Target, a phage-related DNA binding protein from Lactobacillales: MLVNLINEKKNKKITSKQIANLLNTREATISDKLNGKSRFSFDEAITIQKVFFPEYKLEYLFKHDE

Starting binder: MNEEQRETKQTIVEQLEEIKELLKEGNGDDAKEKAEDLMDIVEDFARRQKLPKLERAIERAREKPSAREKFDALQEVGWVFLEEVQEQEQ

Backbone model:
């Protein structure tokens, strides 16, 4: 589960639909990746960080919690 | 993150973007060459910084035969780079 990304997404009121649209994919795919069922690629993580979270470090947002 | 680590991170990010665009254009030979150049840069960094996990990730990427497969393996190299750099920041 990507706890930091989930929290900062909530704080900025960014929706899973907005992320899905950015990555040209489904909301269910975003939900699975946020919950740790699958993983964002490095390229996808860069895109999310650059567009929605430019003030945060990539390694903070995508820290892998178990 | 120190200056060399930041410069290497930016190089990875920029060159992965270039490889991605070359693949989209159908320029697989150019994409493969660019992927190999990036591997050399990160491998040199990993050897100088004594980061064996990163060296192994590069080795796996080199073994991939196609430009697309090398690009996909380089995504994992990017993640391993960040993990190793974060550990050194302790």
């Amino acid at each position: 589960m990507l706890v930091n990304l989930i929290n900062e997404k909530k704080n900025k009121k960014i929706t899973s639909k907005q992320i899905a649209n950015l990555l040209n994919t489904r909301e269910a795919t975003i939900s699975d990746k946020l919950n740790g069922k699958s993983r964002f690629s490095f390229d996808e993580a860069i895109t999310i960080q650059k567009v929605f979270f430019p003030e945060y470090k990539l390694e903070y947002l995508f820290k892998h919690d178990e | 993150m120190n200056e060399e680590q930041r410069e290497t991170k930016q190089t990875i990010v920029e060159q992965l973007e270039e490889i991605k665009e070359l693949l989209k254009e159908g320029n697989g030979d150019d994409a493969k060459e660019k992927a190999e150049d990036l591997m050399d840069i990160v491998e040199d960094f990993a050897r100088r910084q004594k980061l064996p996990k990163l060296e192994r990730a590069i080795e796996r990427a080199r073994e991939k035969p196609s430009a697309r497969e090398k690009f996909d393996a380089l995504q994992e190299v990017g993640w391993v780079f960040l993990e190793e750099v974060q550990e050194q920041e302790q």

All structures and binding effects described here are computed predictions, not measurements.

## Design 1

With the starting binder as the reference, what follows from changing its Lys20 to His and Gln75 to Leu?

Prediction: The pair is expected to hurt binding badly, and no reliable complex emerges. In the reference, Lys20 forms a salt bridge with the target's Asp43, while Gln75 lies against Ser41 and hydrogen-bonds to the target backbone at Phe42 and Asp43. Histidine is usually uncharged and leucine's side chain cannot hydrogen-bond, so either could be responsible. The reference stays.

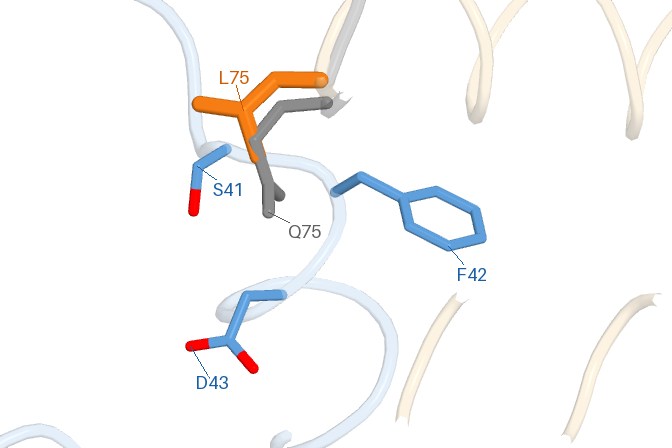
Gln75 to Leu near Ser41, Phe42 and Asp43, with the old side chain gray, the new one orange and target residues blue. Throughout, dashed lines are the polar contacts of just the one model drawn; some don't hold up in repeat predictions, and the text doesn't count them.

## Design 2

What happens when the binder's fourth helix takes Gln75 to Met and Gly78 to Met?

Prediction: Binding is predicted to be severely impaired, with no dependable placement of the binder. Methionine is about as long as glutamine but lacks the amide that bonds to the target backbone. It also adds bulk at 78, where glycine only grazes the target's Phe42. The effects cannot be separated, and neither substitution is kept.

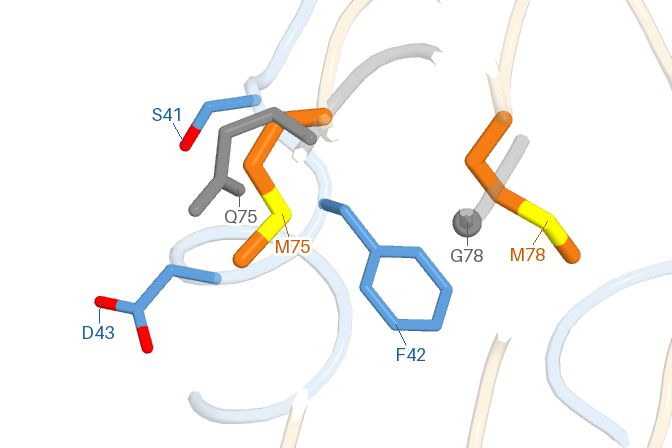
Gln75 to Met and Gly78 to Met, with the target's Ser41, Phe42 and Asp43.

## Design 3

How does the binder fare with Met39 to Ile in its second helix and Gln75 to Asn?

Prediction: Together they are expected to help. Asn75 preserves the hydrogen bonds to the target backbone and adds one to Asp43. The binder's Phe71 now meets Asp43 and its Glu83 pairs with the target's Arg39, although Lys20 stops resting on Asp43 and Leu82 leaves the target's Leu58. Binder position 39 has no lasting contact either way, so the shorter amide is the likelier, though unproven, cause. This becomes the reference.

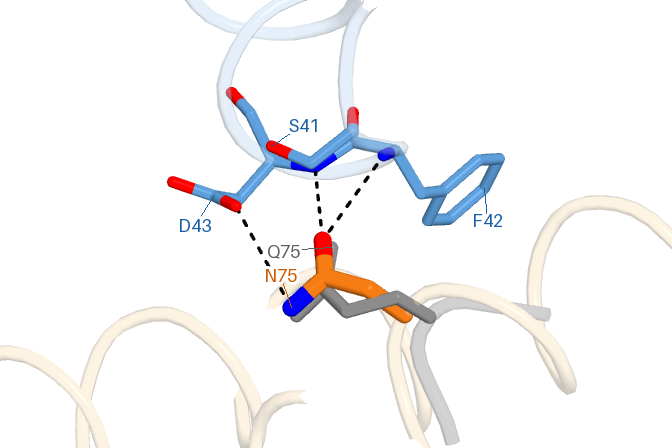
Gln75 to Asn beside the target's Ser41, Phe42 and Asp43.

## Design 4

Does Val13 to Ser, in the binder's first helix, matter?

Prediction: Binding is expected to stay about the same. Valine sits against the target's Phe42 and Ile46, whereas the small, polar serine only brushes Ile46. This reference apparently tolerates the loss of that hydrophobic contact, and it remains in place.

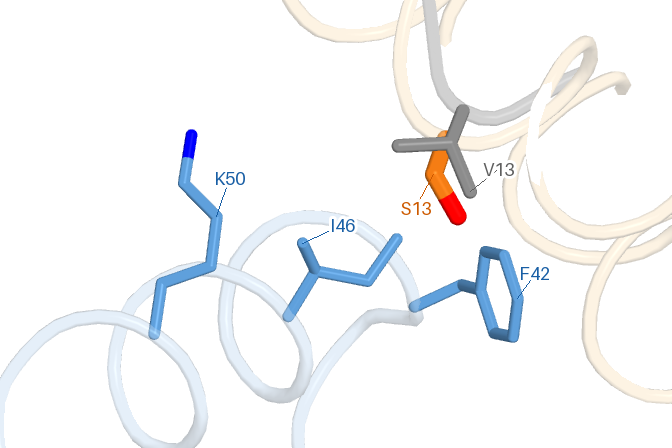
Val13 to Ser with the target's Phe42, Ile46 and Lys50.

## Design 5

What comes of Glu17 to Asp together with Leu82 to Ala in the binder?

Prediction: This combination is predicted to impair binding. Position 17 has no persistent contact in either form, but Ala82 hardly reaches the target's Phe42 and Glu59, which leucine covers. The binder's Trp79 gains the target's Leu58, while the Val13–Phe42, Phe71–Asp43 and Glu83–Arg39 binder–target contacts disappear. Lost hydrophobic bulk at 82 is a plausible cause. Design 3 remains the reference.

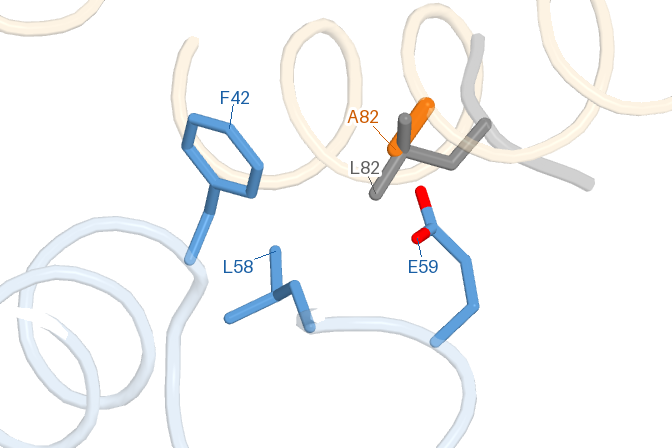
Leu82 to Ala near the target's Phe42, Leu58 and Glu59.

## Design 6

How do Glu76 to Arg and Gly78 to Met affect the binder?

Prediction: They are expected to hurt binding greatly. Arg76 gives up the salt bridge to the target's Arg39. Met78 does settle against the target's Phe42, and Lys20 returns to Asp43, but Asn75 loses its added hydrogen bond to Asp43 and the binder's Glu17 comes close to that like charge. Charge reversal, a shift forced by the methionine, or both may be at work. Neither is carried forward.

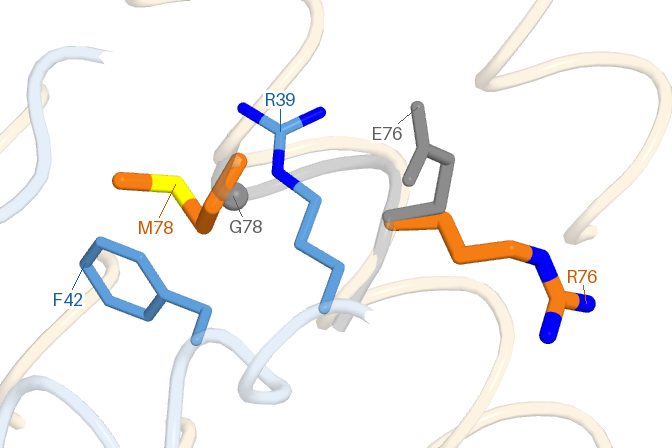
Gly78 to Met and Glu76 to Arg, with the target's Arg39 and Phe42.

## Design 7

What is the effect of Glu89 to Asn, near the binder's C-terminus?

Prediction: The substitution is predicted to improve binding. Neither residue holds a contact with the target, and the only gain is that the binder's Leu82 again reaches the target's Leu58. The contacts do not reveal how removing this charge helps. Design 7 is the new reference.

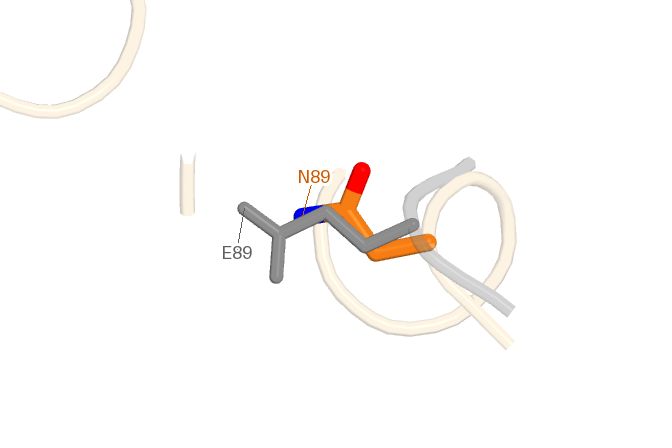
Glu89 to Asn, with no target residue near enough to draw.

## Design 8

What if the binder takes Glu76 to Tyr and Gly78 to Tyr?

Prediction: A large impairment of binding is predicted, and the binder's position becomes uncertain. Tyr76 lacks the charge to pair with the target's Arg39, and Tyr78 puts a ring where glycine skims the target's Phe42. Crowding at 78 would fit designs 2 and 6 too, although that position never changes alone. The reference holds.

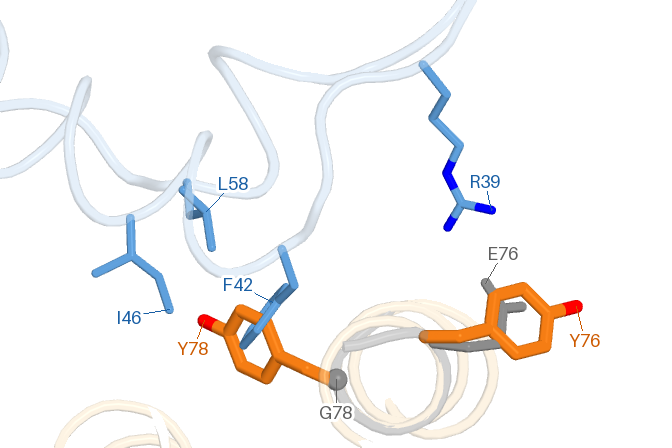
Glu76 to Tyr and Gly78 to Tyr laid onto the reference's pose, with the target's Arg39, Phe42, Ile46 and Leu58.

## Design 9

What does Glu76 to Asp do on its own in the binder?

Prediction: No appreciable change in binding is expected. The shorter aspartate keeps the negative charge but loses the salt bridge to the target's Arg39. The bridge therefore seems dispensable, at least while an acid remains nearby, and its loss alone probably does not explain designs 6 and 8. Glu76 is retained.

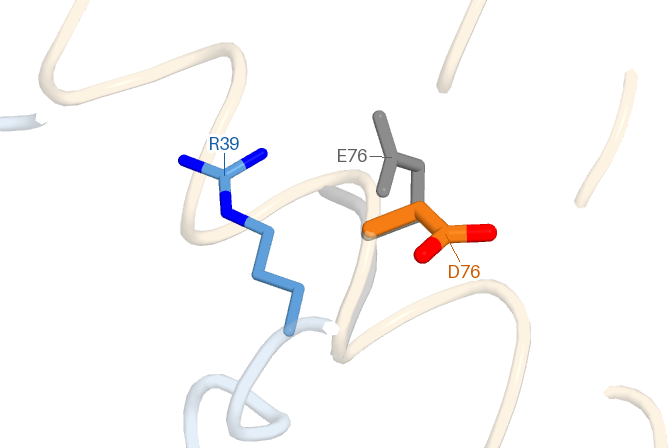
Glu76 to Asp beside the target's Arg39.

## Design 10

How does the binder respond to Lys9 to Tyr and Asn75 to Arg?

Prediction: These are expected to hurt binding severely, leaving no trustworthy arrangement of the complex. Lys9 supplies a salt bridge to the target's Glu59, which tyrosine cannot make. Arginine might seem suited to the target's Asp43, but is probably too long to reproduce Asn75's close backbone bonding. Either could do the damage, and both are dropped.

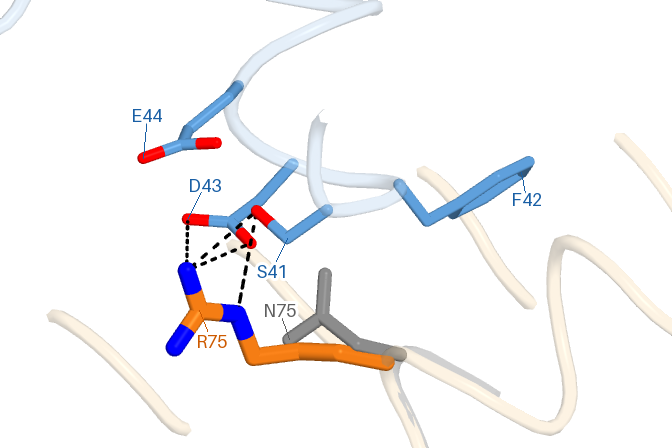
Asn75 to Arg with the target's Ser41, Phe42, Asp43 and Glu44.

## Design 11

Does Glu14 to Asp in the binder's first helix make a difference?

Prediction: Predicted binding is essentially unchanged. Neither acid engages the target consistently, and the charge is conserved. Design 7 continues as the reference.

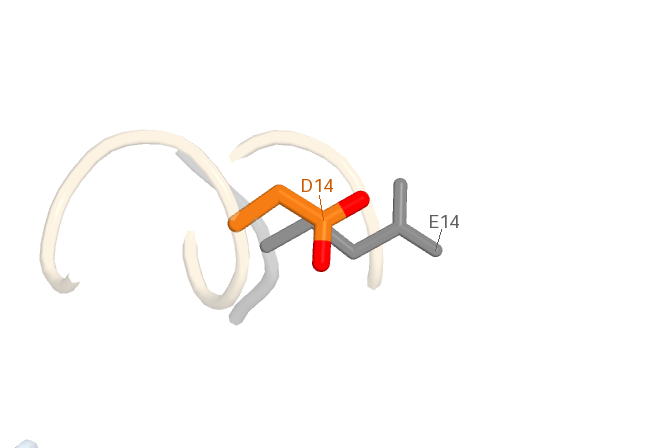
Glu14 to Asp, with no target residue close enough to show.

## Design 12

What happens with the binder's Asn75 to Ala alone?

Prediction: This single substitution is predicted to impair binding drastically, and no convincing docked structure remains. Alanine removes the amide that bonds to the target backbone at Phe42 and Asp43, along with much of the contact around Ser41. Being small, it is unlikely to clash, so the missing interactions are the probable cause. This also fits the results with leucine, methionine and arginine here. Asn75 stays.

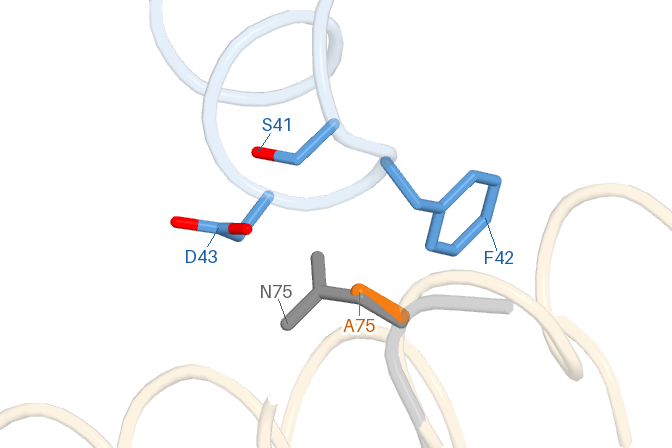
Asn75 to Ala near the target's Ser41, Phe42 and Asp43.

## Design 13

What results from Met1 to His and Leu82 to Val in the binder?

Prediction: Binding is expected to be hurt substantially. His1 loses methionine's glancing contact with the target's Glu59. Val82 still meets the target's Phe42 but no longer reaches Leu58 or Glu59. As in design 5, leucine's reach appears valuable, and valine is also less suited to a helix, though His1 may contribute. The reference is unchanged.

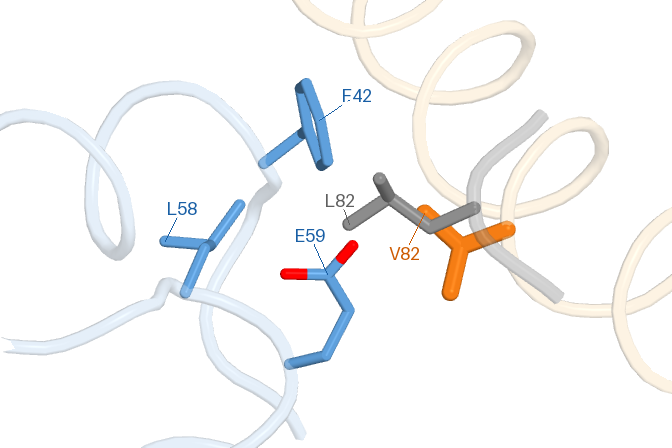
Leu82 to Val with the target's Phe42, Leu58 and Glu59.

## Design 14

How does Glu17 to Leu, in the binder's first helix, turn out?

Prediction: It is expected to help. In the current reference, Glu17 forms a salt bridge with the target's Lys50. Leucine trades this for hydrophobic contact with Ile46, while the binder's Leu16 and Lys20 close in on the target's Asp43. Covering Ile46 is apparently worth more than the ion pair. This design takes over as the reference.

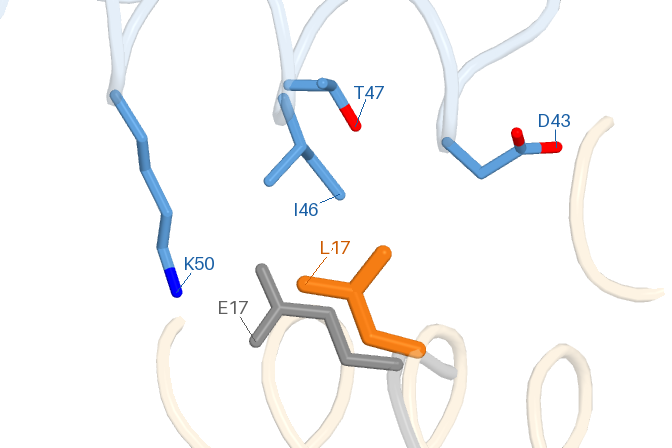
Glu17 to Leu among the target's Asp43, Ile46, Thr47 and Lys50.

## Design 15

What do Leu16 to Thr and Gln86 to Ala do for the binder?

Prediction: Improved binding is predicted. Leu16 lies against the target's Phe42 and Asp43, whereas Thr16 contacts Asp43 and Ile46. Ala86 gives up glutamine's contact with the target's Glu59. A smaller, partly polar threonine may suit the boundary between an acid and a hydrophobic residue, but the credit cannot be divided. Both substitutions enter the reference.

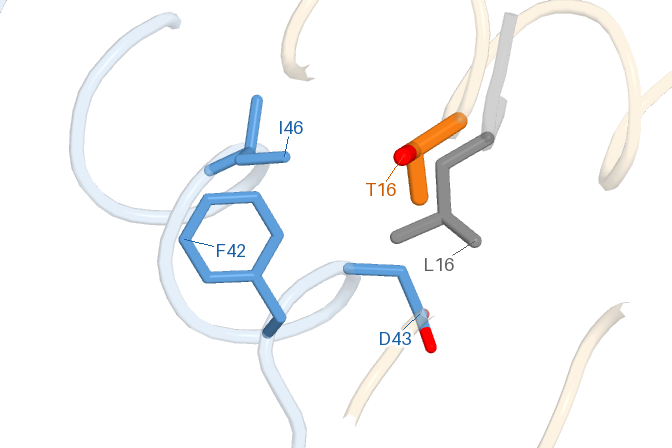
Leu16 to Thr with the target's Phe42, Asp43 and Ile46.

## Design 16

What happens when the binder's Val13 to Ser is combined with Asp44 to Ser in its second helix?

Prediction: The pair is predicted to impair binding. Ser13 keeps the target's Ile46 but loses Phe42. Thr16 parts from the target's Asp43 and Ile46, and Leu17 shifts from Lys50 toward Asp43. Binder position 44 stays out of contact. Since Ser13 is tolerated in design 4, either valine matters more beside Thr16 and Leu17, or Ser44 acts indirectly. Design 15 remains the reference.

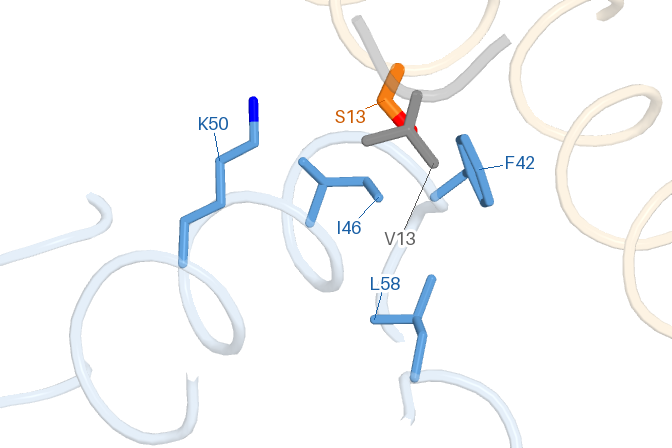
Val13 to Ser near the target's Phe42, Ile46, Lys50 and Leu58.

## Design 17

How does the binder do with Phe71 to His and Glu76 to Ala?

Prediction: They are expected to hurt binding considerably. His71 makes only faint contact with the target's Asp43, where phenylalanine rests, and Ala76 cannot pair with Arg39. Thr16 again loses the target's Asp43 and Ile46, while Leu17 gains Asp43. Given design 9, the lost phenyl ring or the lost negative charge is a likelier cause than the salt bridge itself. Both substitutions are discarded.

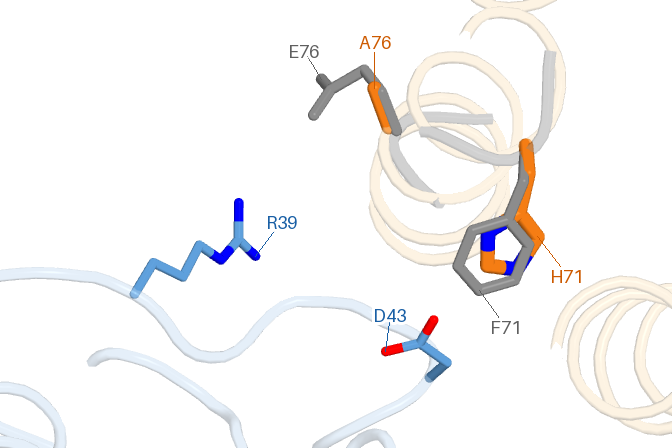
Phe71 to His and Glu76 to Ala, with the target's Arg39 and Asp43.

## Design 18

What is the effect of the binder's Glu25 to Gln?

Prediction: Binding is expected to be largely unaffected. Neither side chain makes sustained contact with the target, so this charge seems to matter little. The reference stands.

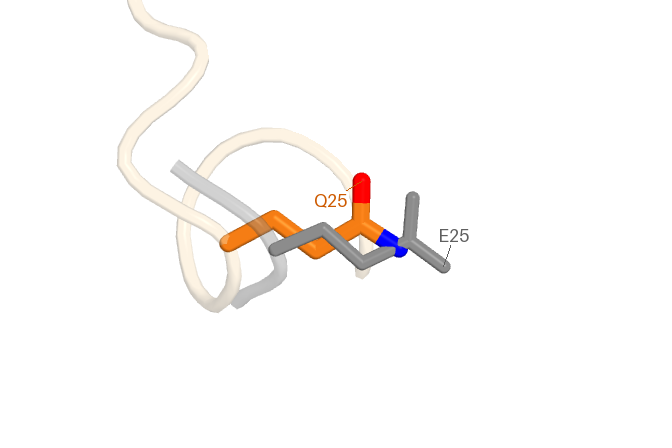
Glu25 to Gln, with no target residue within drawing range.

## What the predictions favor

Design 15 is the best overall, with a confidently modelled interface and much better predicted binding than the start. It carries Leu16 to Thr, Glu17 to Leu, Met39 to Ile, Gln75 to Asn, Gln86 to Ala and Glu89 to Asn.

Its sequence: MNEEQRETKQTIVEQTLEIKELLKEGNGDDAKEKAEDLIDIVEDFARRQKLPKLERAIERAREKPSAREKFDALNEVGWVFLEEVAEQNQ

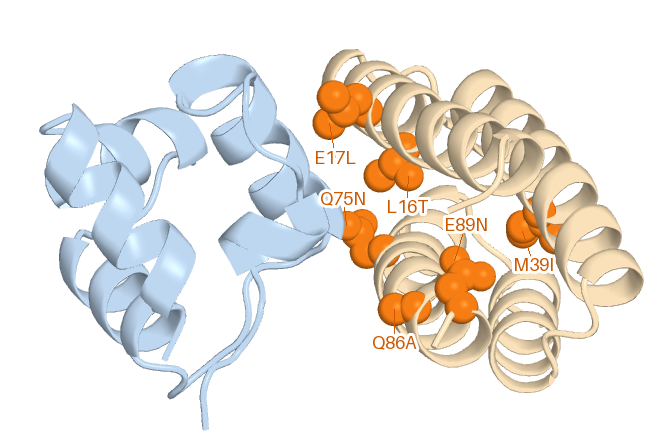
The final complex, with the target pale blue, the binder pale orange and side chains that differ from the start as orange spheres.

The predictions most clearly favor an amide at binder position 75, probably best as asparagine, to hydrogen-bond with the target backbone at Phe42 and Asp43. The binder's Trp79, never varied, bonds to the backbone of the target's Phe40 and lies against Arg39, Ser41, Phe42, Ala45 and Phe62.

Around these, they favor hydrophobic cover for the target's Phe42 and Ile46, supplied by the binder's Ile12, Val13, Leu17 and Leu82, with Thr16 and Phe71 against the target's Asp43. At the edges, binder Lys9, Lys20 and Glu76 complement target Glu59, Asp43 and Arg39, although none of these salt bridges is shown to be essential.

The clearest thing to avoid is losing the amide at 75. Bulk at 78, a shorter side chain at 82 and a non-acidic residue at 76 also look unfavorable, though each is seen only alongside another substitution.